# Substitutions at the interface of a nanobody designed against Stefin-2

A tyrosine near the amino terminus of Stefin-2, a cysteine protease inhibitor, stood out in the modelled binding site because it lay against the nanobody's framework rather than its binding loops. The rest of the site comprised a largely hydrophobic sheet bordered by helices and polar loops. All structures and binding effects described here were predicted by computation, and none was measured.

Target sequence: MTEYTRKIKGGLSEARPATSEIQEIADKVRPLLEEKTNEKYEKFKAIEYKVQVVQGLNYFIKMNVGRGCYLHINVLSGISSENDLELTGYQTNKAKNDELTYF

Starting nanobody sequence: EVQLVESGGGVVQPGGSLRLSCAASGFTSRYTLMSWVRQAPGKGPEWVSSIIVKINHGLYADSVKGRFTISRDNSKNTLYLQMNSLRPEDTALYYCAKEILSRLGGADYSSQGTLVTVSS

In silico complex, binder last:
């Protein structure tokens, strides 16, 4: 790791609209999230995200789960052959305009 | 193995534009961070911009935000830096770098550098 990339590591990016790549990440952790929340979401649309560069990538994703309900999920990814995504946390009962933060 | 070859440096007047290219070979992981770093004469290296390859997410130093654009052509495995509204303080040797992010420790690769001179 070079000294210069250290400046961008640990900092949370600005929020950006979710892309198909971000939706794909959310979809991969969806079964675990539904298990942990004991919910079966009818809608699971990524709206926006922030990303943090670590020894991997740390994503914070705002999800629209329908009926005016939102949740935030934290997904950690790294270089691994099999377990490259980990659902590290979630926050339920979020509003559309609640800002993505560290959690 | 990874090789990085940059091009596009030169002399330009203030307010001008240049486009730097960095052709990369070898393995490209979804956890790759590609960067531009510059070193002005008598100064230490300074981070300019990075792209998170997996999600095509560009990051910029405040000093270049709004003037420089990082991009990547996946089909050619080539990193670009479009530099607009150049200023004399942008004069530096510009390197591209590739970092493979890993929880077990990553690998770093860098190019030799291409000189950009902004002067009247």
């Amino acid at each position: 790791m070079t000294e210069y990339t250290r400046k961008i590591k640990g900092g949370l990016s600005e929020a950006r609209p979710a892309t198909s790549e971000i939706q794909e990440i959310a979809d991969k952790v969806r079964p675990l999230l539904e298990e942990k929340t004991n919910e079966k979401y009818e809608k699971f649309k990524a709206i926006e995200y922030k990303v943090q560069v670590v020894q991997g990538l740390n994503y914070f994703i705002k999800m629209n789960v329908g009926r005016g309900c939102y949740l935030h999920i934290n997904v950690l990814s790294g270089i691994s052959s099999e377990n490259d995504l980990e659902l590290t946390g979630y926050q339920t009962n979020k509003a559309k305009n609640d800002e993505l933060t560290y959690f | 193995e990874v090789q990085l070859v940059e091009s596009g440096g030169g002399v330009v007047q203030p307010g001008g534009s240049l486009r730097l290219s960095c052709a990369a070979s070898g393995f490209t992981s979804r956890y790759t961070l590609m960067s531009w770093v510059r070193q002005a004469p008598g100064k230490g290296p300074e981070w300019v911009s990075s792209i998170i390859v997996k999600i095509n997410h560009g990051l910029y130093a405040d000093s270049v935000k709004g003037r420089f654009t990082i991009s990547r052509d996946n089909s050619k495995n080539t990193l670009y830096l479009q530099m607009n509204s150049l200023r004399p303080e942008d004069t530096a040797l510009y390197y591209c770098a590739k970092e493979i992010l890993s929880r077990l420790g990553g690998a770093d690769y860098s190019s030799q550098g291409t000189l950009v001179t902004v002067s009247s």

Residues are numbered sequentially along each chain, not by an antibody scheme. Initially, binder Val37, Pro45 and Trp47 surrounded target Tyr4, while binder Ile52, Ile55, His57 and Leu101 covered the sheet. Each design was made from, and compared with, the parent sequence, meaning the best nanobody up to that point.

## Histidine 57 to threonine and leucine 59 to methionine

The predicted effect of changing histidine 57 to threonine and leucine 59 to methionine was to reduce binding. Binder His57 had rested against target Arg16, Tyr49 and Val51 and hydrogen bonded to Tyr49, whereas binder Leu59 had only grazed target Ile8, Ser13 and Val53. The variant could not be placed reliably and was dropped. Threonine may have been too short to replace the ring, but the substitutions were not tested separately.

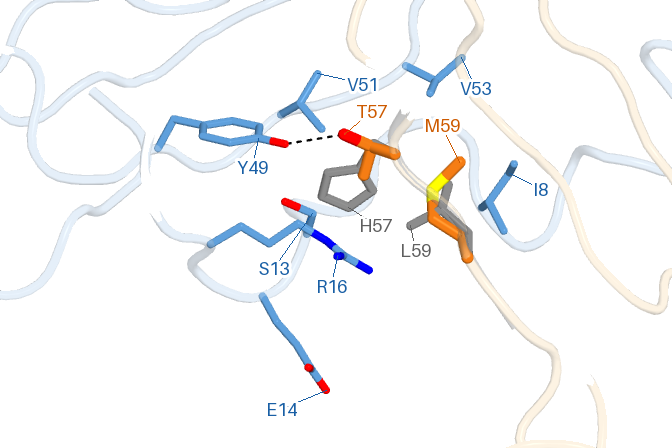
Histidine 57 to threonine and leucine 59 to methionine, with old side chains in gray, new ones in orange and target residues, including Ile8, Arg16 and Tyr49, in blue. Each close-up shows one of several predicted models, with close polar atoms joined by dashes; only those that persist from model to model count as bonds in the text.

## Serine 102 to arginine

With serine 102 changed to arginine, computed affinity was maintained. In the binder's third binding loop, serine had lain against target Ile79. Arginine instead hydrogen bonded to the backbone of target Ser80 and touched target Ser81. The exchange appeared to be roughly even, and the parent sequence was kept.

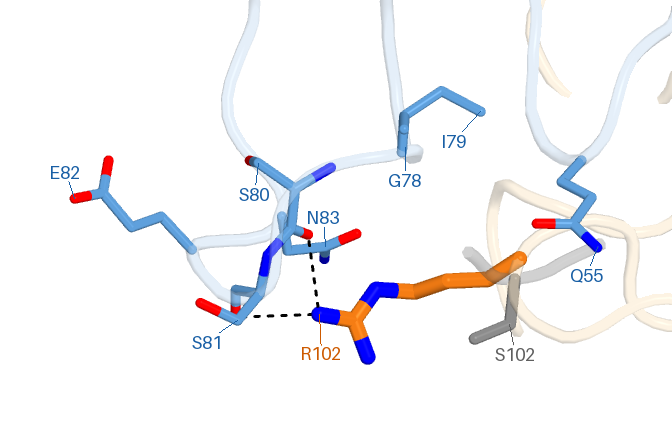
Serine 102 to arginine, shown with target Gln55 and the loop from Gly78 to Asn83.

## Isoleucine 55 to phenylalanine

The isoleucine 55 to phenylalanine design was expected to bind far more weakly than the parent sequence. Binder Ile55, in the second binding loop, had nestled among target Tyr49, Val51 and Tyr59. No dependable binding geometry emerged for phenylalanine, which was discarded. Since both side chains are hydrophobic, the likely difficulty was the size and flat shape of the ring.

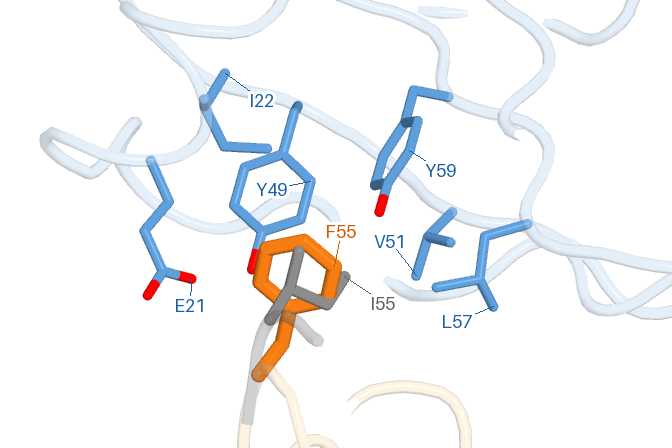
Isoleucine 55 to phenylalanine, shown with target Ile22, Tyr49, Val51 and Tyr59.

## Serine 50 to aspartate

Changing serine 50 to aspartate reduced predicted binding. The serine, at the base of the binder's second loop, had made only glancing contact with target Ile8. The variant's placement was uncertain, but a carboxylate would plausibly be costly to strip of water beside this nonpolar residue. Serine was retained.

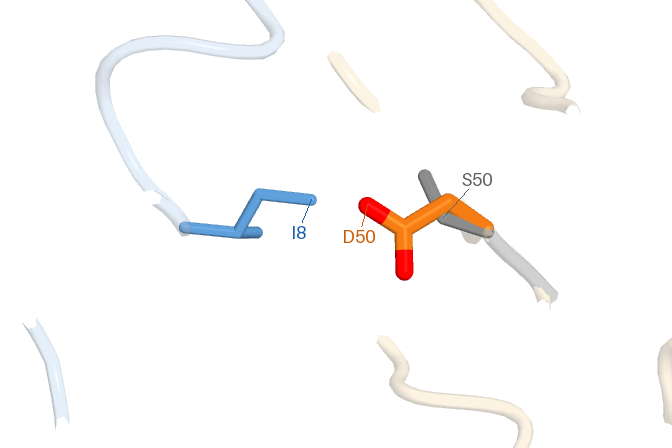
Serine 50 to aspartate, overlaid on the parent's bound position, with target Ile8.

## Leucine 33 to asparagine

For leucine 33 to asparagine, modelled affinity worsened sharply. Binder Leu33 had made hydrophobic contact with Ile8 in the target's amino-terminal helix. The asparagine design gave no trustworthy complex and was set aside. A polar amide probably made a poor partner for the isoleucine's hydrocarbon surface.

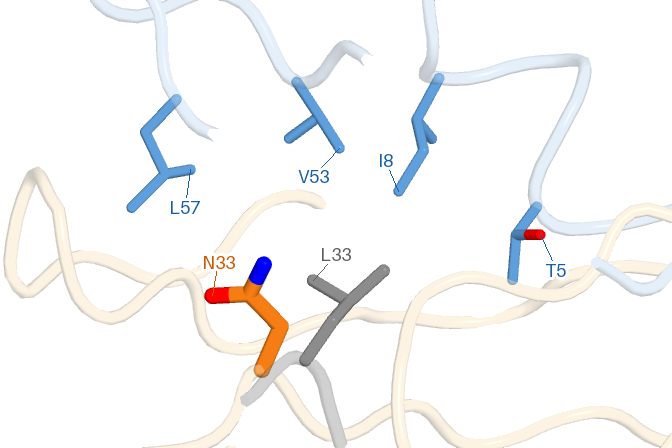
Leucine 33 to asparagine, overlaid on the parent's bound position, with target Thr5, Ile8, Val53 and Leu57.

## Leucine 33 to serine and serine 102 to alanine

The design combining leucine 33 to serine with serine 102 to alanine was expected to show much weaker binding than the parent sequence. The original residues had contacted target Ile8 and Ile79, respectively, and their replacements could not be located with confidence. Another polar residue at binder position 33 was the likelier cause, given the asparagine result, although alanine may have contributed. Neither was kept.

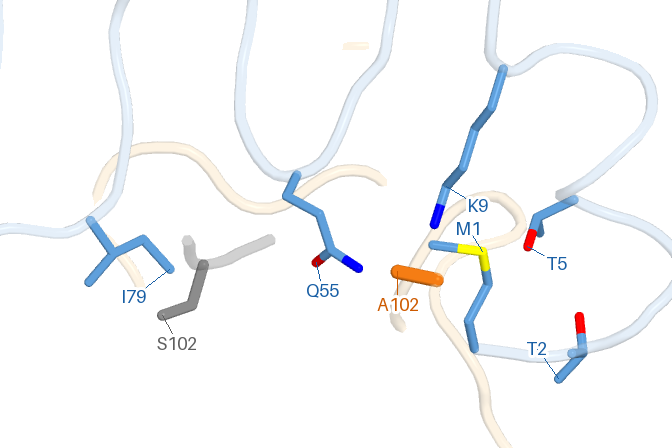
Serine 102 to alanine, overlaid on the parent's bound position, with target residues including Gln55 and Ile79.

## Glycine 58 to proline

Changing glycine 58 to proline did essentially nothing to predicted binding. The binder's backbone at this position had hydrogen bonded to target Arg16, and proline leaned against that arginine instead. The added surface contact may have offset the lost bond. The parent sequence stayed unchanged.

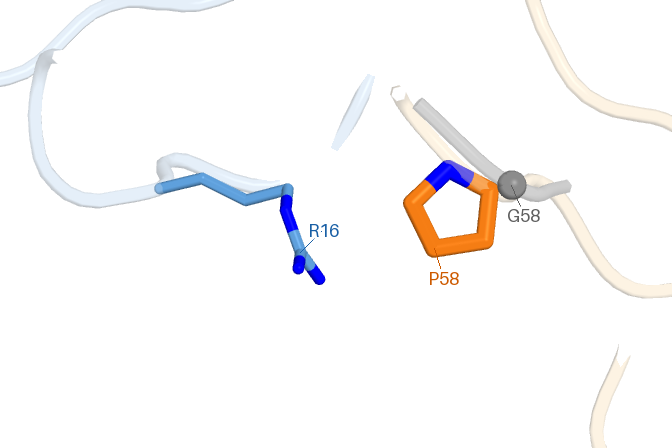
Glycine 58 to proline, shown with target Arg16.

## Glutamate 99 to leucine

After substitution of glutamate 99 to leucine, computed affinity remained about the same. Binder Glu99 had formed a hydrogen bond with target Thr5 and a salt bridge with target Lys9, while leucine simply rested against Thr5. Those polar contacts seemed replaceable, although the nanobody also shifted on the target, which complicated the comparison. Glutamate was retained.

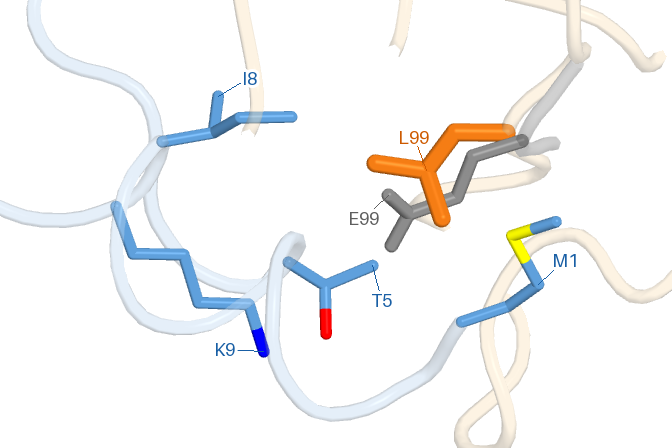
Glutamate 99 to leucine, shown with target Met1, Thr5, Ile8 and Lys9.

## Glycine 58 to aspartate

The glycine 58 to aspartate design was expected to bind more strongly than the parent sequence. Aspartate preserved the backbone hydrogen bond to target Arg16 and added a salt bridge to it. Unlike proline, it complemented the positive charge without giving up the existing bond, which probably explained the gain. Elsewhere, binder Arg103 acquired a backbone hydrogen bond with target Gly78. This design became the parent sequence.

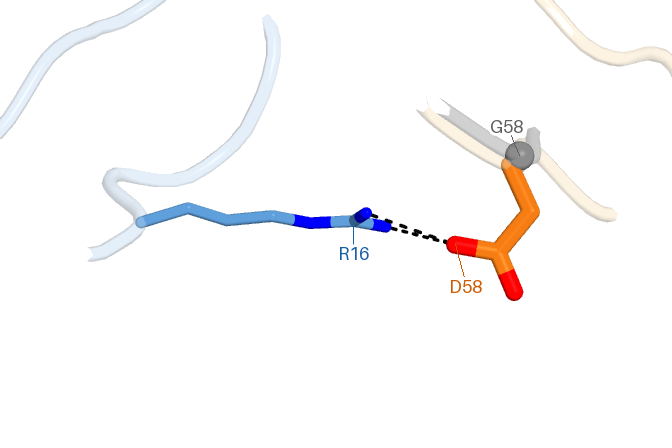
Glycine 58 to aspartate, shown with target Arg16.

## Serine 102 to arginine alongside Asp58

In the new parent sequence, changing serine 102 to arginine improved predicted binding. Local contacts did little to explain this: serine had skimmed target Gln55, Gly56 and Gly78, and arginine just as lightly met Gln55, Gly78 and Ser80. Elsewhere, salt bridges formed from binder Arg30 to target Asp84 and from binder Lys54 to target Glu24, while binder Arg103 lost its packing against target Gln55.

Because the same substitution had been neutral earlier, its benefit was probably indirect and dependent on the surrounding sequence. Arg102 was carried forward with Asp58.

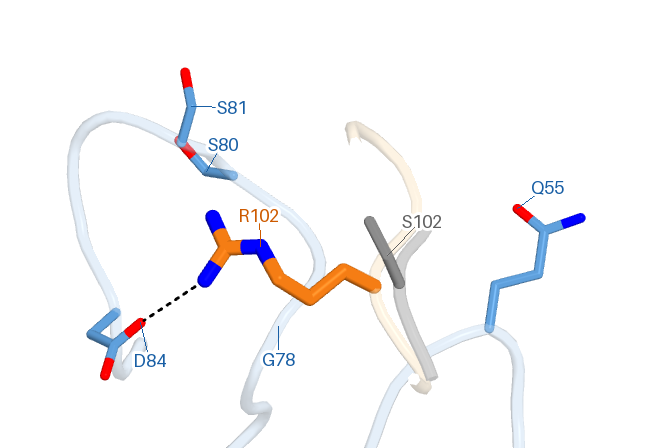
Serine 102 to arginine, shown with target Gln55, Gly78, Ser80, Ser81 and Asp84.

## Histidine 57 to glutamine

With histidine 57 changed to glutamine, modelled affinity fell steeply. Glutamine still touched target Arg16 and Tyr49 and hydrogen bonded to the latter, but it lost contact with target Val51. The salt bridge from binder Arg30 to target Asp84 also disappeared. Together with the earlier threonine design, this suggested that the ring's fit against the sheet mattered beyond its hydrogen bond. Histidine was kept.

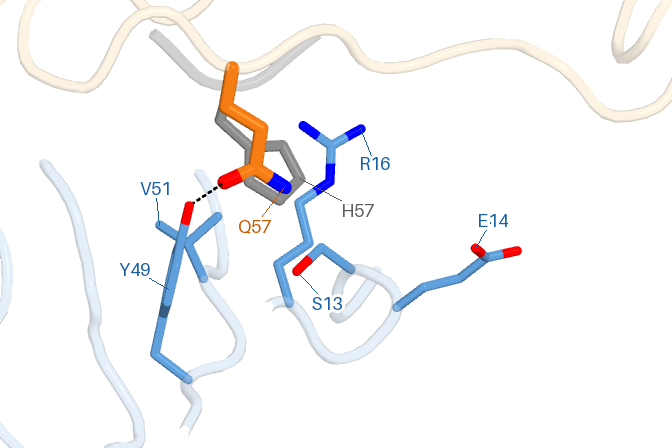
Histidine 57 to glutamine, shown with target Arg16, Tyr49 and Val51.

## Arginine 30 to lysine and leucine 104 to arginine

The design pairing arginine 30 to lysine with leucine 104 to arginine was expected to bind more tightly than the parent sequence. In the binder's first loop, Lys30 kept the salt bridge to target Asp84 and also packed against it, despite lying near the like charge of target Lys28. Binder Leu104 had made no consistent target contact, and Arg104 only brushed target Ser81. A closer fit to the aspartate may have helped, but neither substitution could be credited alone. Both entered the parent sequence.

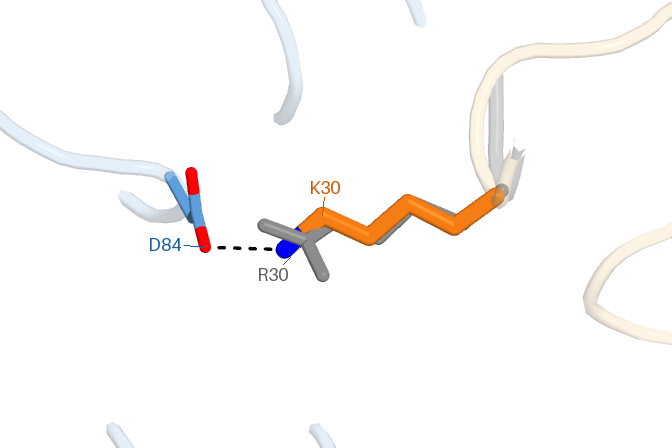
Arginine 30 to lysine, shown with target Asp84.

## Lysine 54 to alanine

Changing lysine 54 to alanine left predicted binding essentially unaltered. The salt bridge to target Glu24 gave way to marginal contact with target Glu21 and Tyr59, and binder Arg103 lost a backbone hydrogen bond with target Gln55. The charge pair apparently contributed little, as is common when water competes for both partners. The substitution was not adopted.

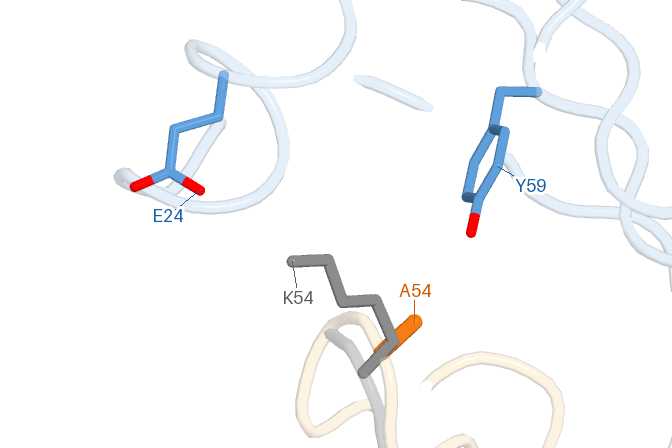
Lysine 54 to alanine, shown with target Glu24 and Tyr59.

## Alanine 107 to proline

For alanine 107 to proline, computed affinity worsened. Neither residue made lasting contact with the target. However, binder Arg102 and Arg103 lost their backbone hydrogen bonds with target Gln55, and binder Lys30 lost its salt bridge to target Asp84. New packing of binder Ile52 on target Val53 and binder Lys54 on target Ile25 evidently did not compensate. Proline restricts the backbone and may have reshaped the third loop. Alanine was retained.

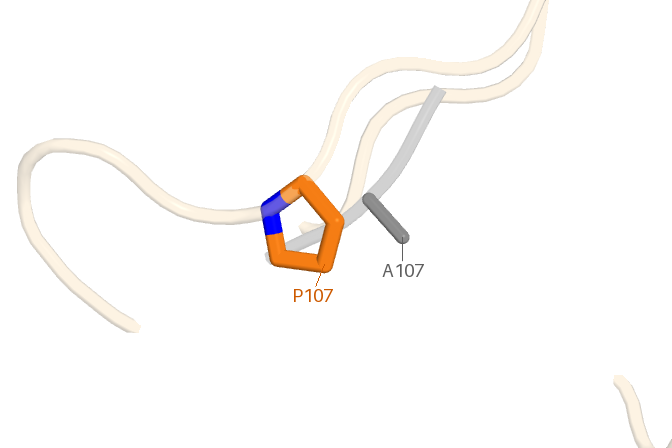
Alanine 107 to proline, with no target residue near enough to be drawn.

## Serine 50 to methionine

The serine 50 to methionine design was expected to bind far more weakly than the parent sequence. Slight contact with target Ile8 was exchanged for slight contact with target Thr5 and Val53. Binder Ile52 replaced Leu101 against target Val53, binder Tyr31 moved its packing from target Gly78 to Asp84, and the salt bridge of binder Lys30 was lost. Since aspartate had also been unfavorable, position 50 probably had room only for a small side chain. Serine again stayed.

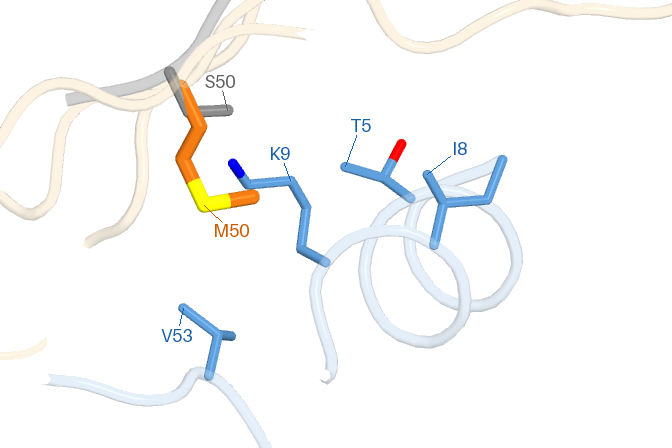
Serine 50 to methionine, shown with target Thr5, Ile8, Lys9 and Val53.

## Arginine 102 to asparagine

The predicted effect of changing arginine 102 to asparagine was weaker binding. Both residues made the same backbone hydrogen bond with target Gln55, so the local contact did not explain the loss. Binder Tyr31 switched its hydrogen bond from target Asp84 to Ser77, and binder Lys54 lost its bridge to target Glu24, again suggesting an indirect role for position 102. Arginine was kept.

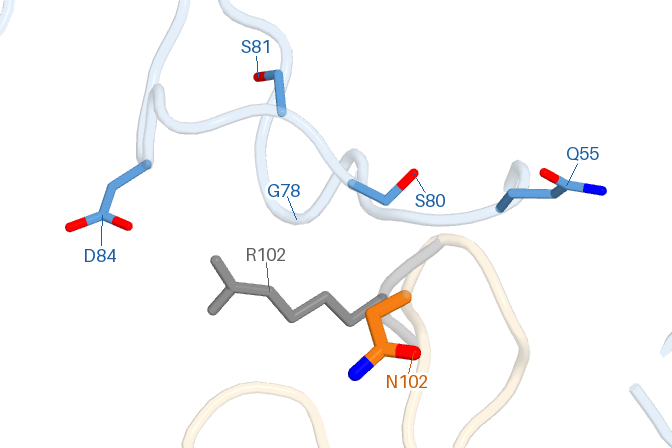
Arginine 102 to asparagine, shown with target Gln55, Gly78, Ser80, Ser81 and Asp84.

## Tyrosine 31 to lysine

With tyrosine 31 changed to lysine, modelled affinity dropped greatly. Binder Tyr31 had lain against target Gly78 and hydrogen bonded to target Asp84. Lysine kept the glycine contact but bonded to the backbone of target Ser81 instead. Binder Lys30 lost both its bridge to target Asp84 and its proximity to target Lys28, and binder Lys54 lost its bridge to target Glu24.

Contacts gained between binder Ile52 and target Val53, and between binder Glu99 and target Lys9, did not appear to make up the difference. Tyrosine, which was retained, probably helped hold the first loop against the target.

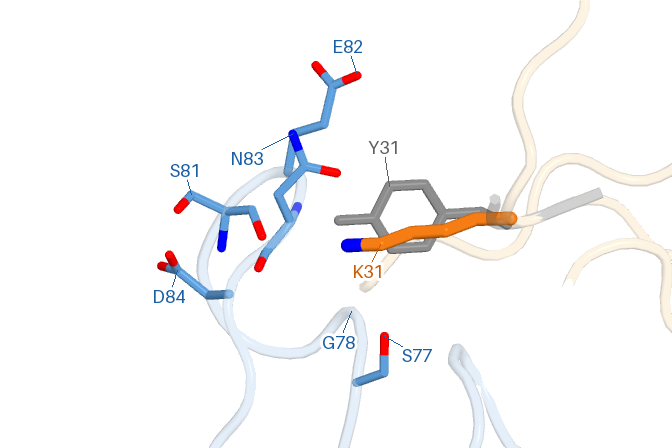
Tyrosine 31 to lysine, shown with target Ser77, Gly78, Ser81 and Asp84.

## The resulting design

The best design carried arginine 30 to lysine, glycine 58 to aspartate, serine 102 to arginine and leucine 104 to arginine. It was predicted to bind far better than the starting nanobody, although confidence in its modelled interface was only moderate.

Final sequence: EVQLVESGGGVVQPGGSLRLSCAASGFTSKYTLMSWVRQAPGKGPEWVSSIIVKINHDLYADSVKGRFTISRDNSKNTLYLQMNSLRPEDTALYYCAKEILRRRGGADYSSQGTLVTVSS

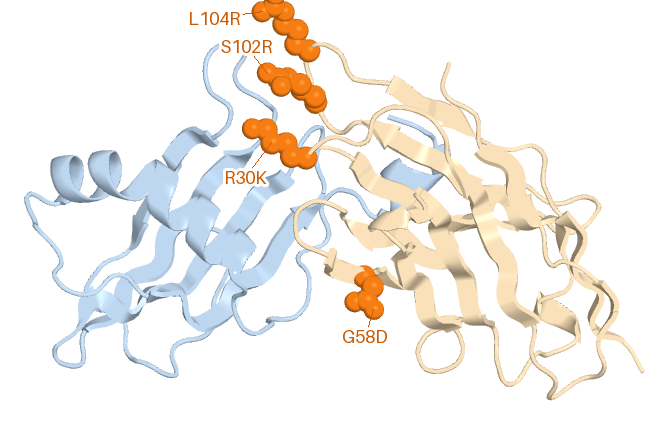
The whole final complex, with the target in pale blue, the binder in pale orange and side chains that differ from the start as orange spheres.

## What Stefin-2 wants from a binder

The predictions favored a closely fitted, largely hydrophobic center. On the target's sheet, this meant a branched aliphatic residue at binder position 55 and a histidine ring at 57, supported by binder Ile52 and Leu101. Near target Ile8, it meant leucine at binder position 33 and a small residue at 50. Binder Val37 and Trp47 covered target Tyr4 in both the starting and final models but were never varied.

Around that center, the predictions favored an acidic residue at binder position 58 facing target Arg16, and a basic residue at 30 with tyrosine at 31 facing target Asp84. Arginine at 102 was preferred once binder Asp58 was present, while lysine at 30 and arginine at 104 were supported only as a pair. The salt bridges from binder positions 54 and 99 appeared dispensable.

The predictions argued against polar residues at binder position 33, larger or charged ones at 50, phenylalanine at 55, proline at 107, and removal of the rings at 31 and 57.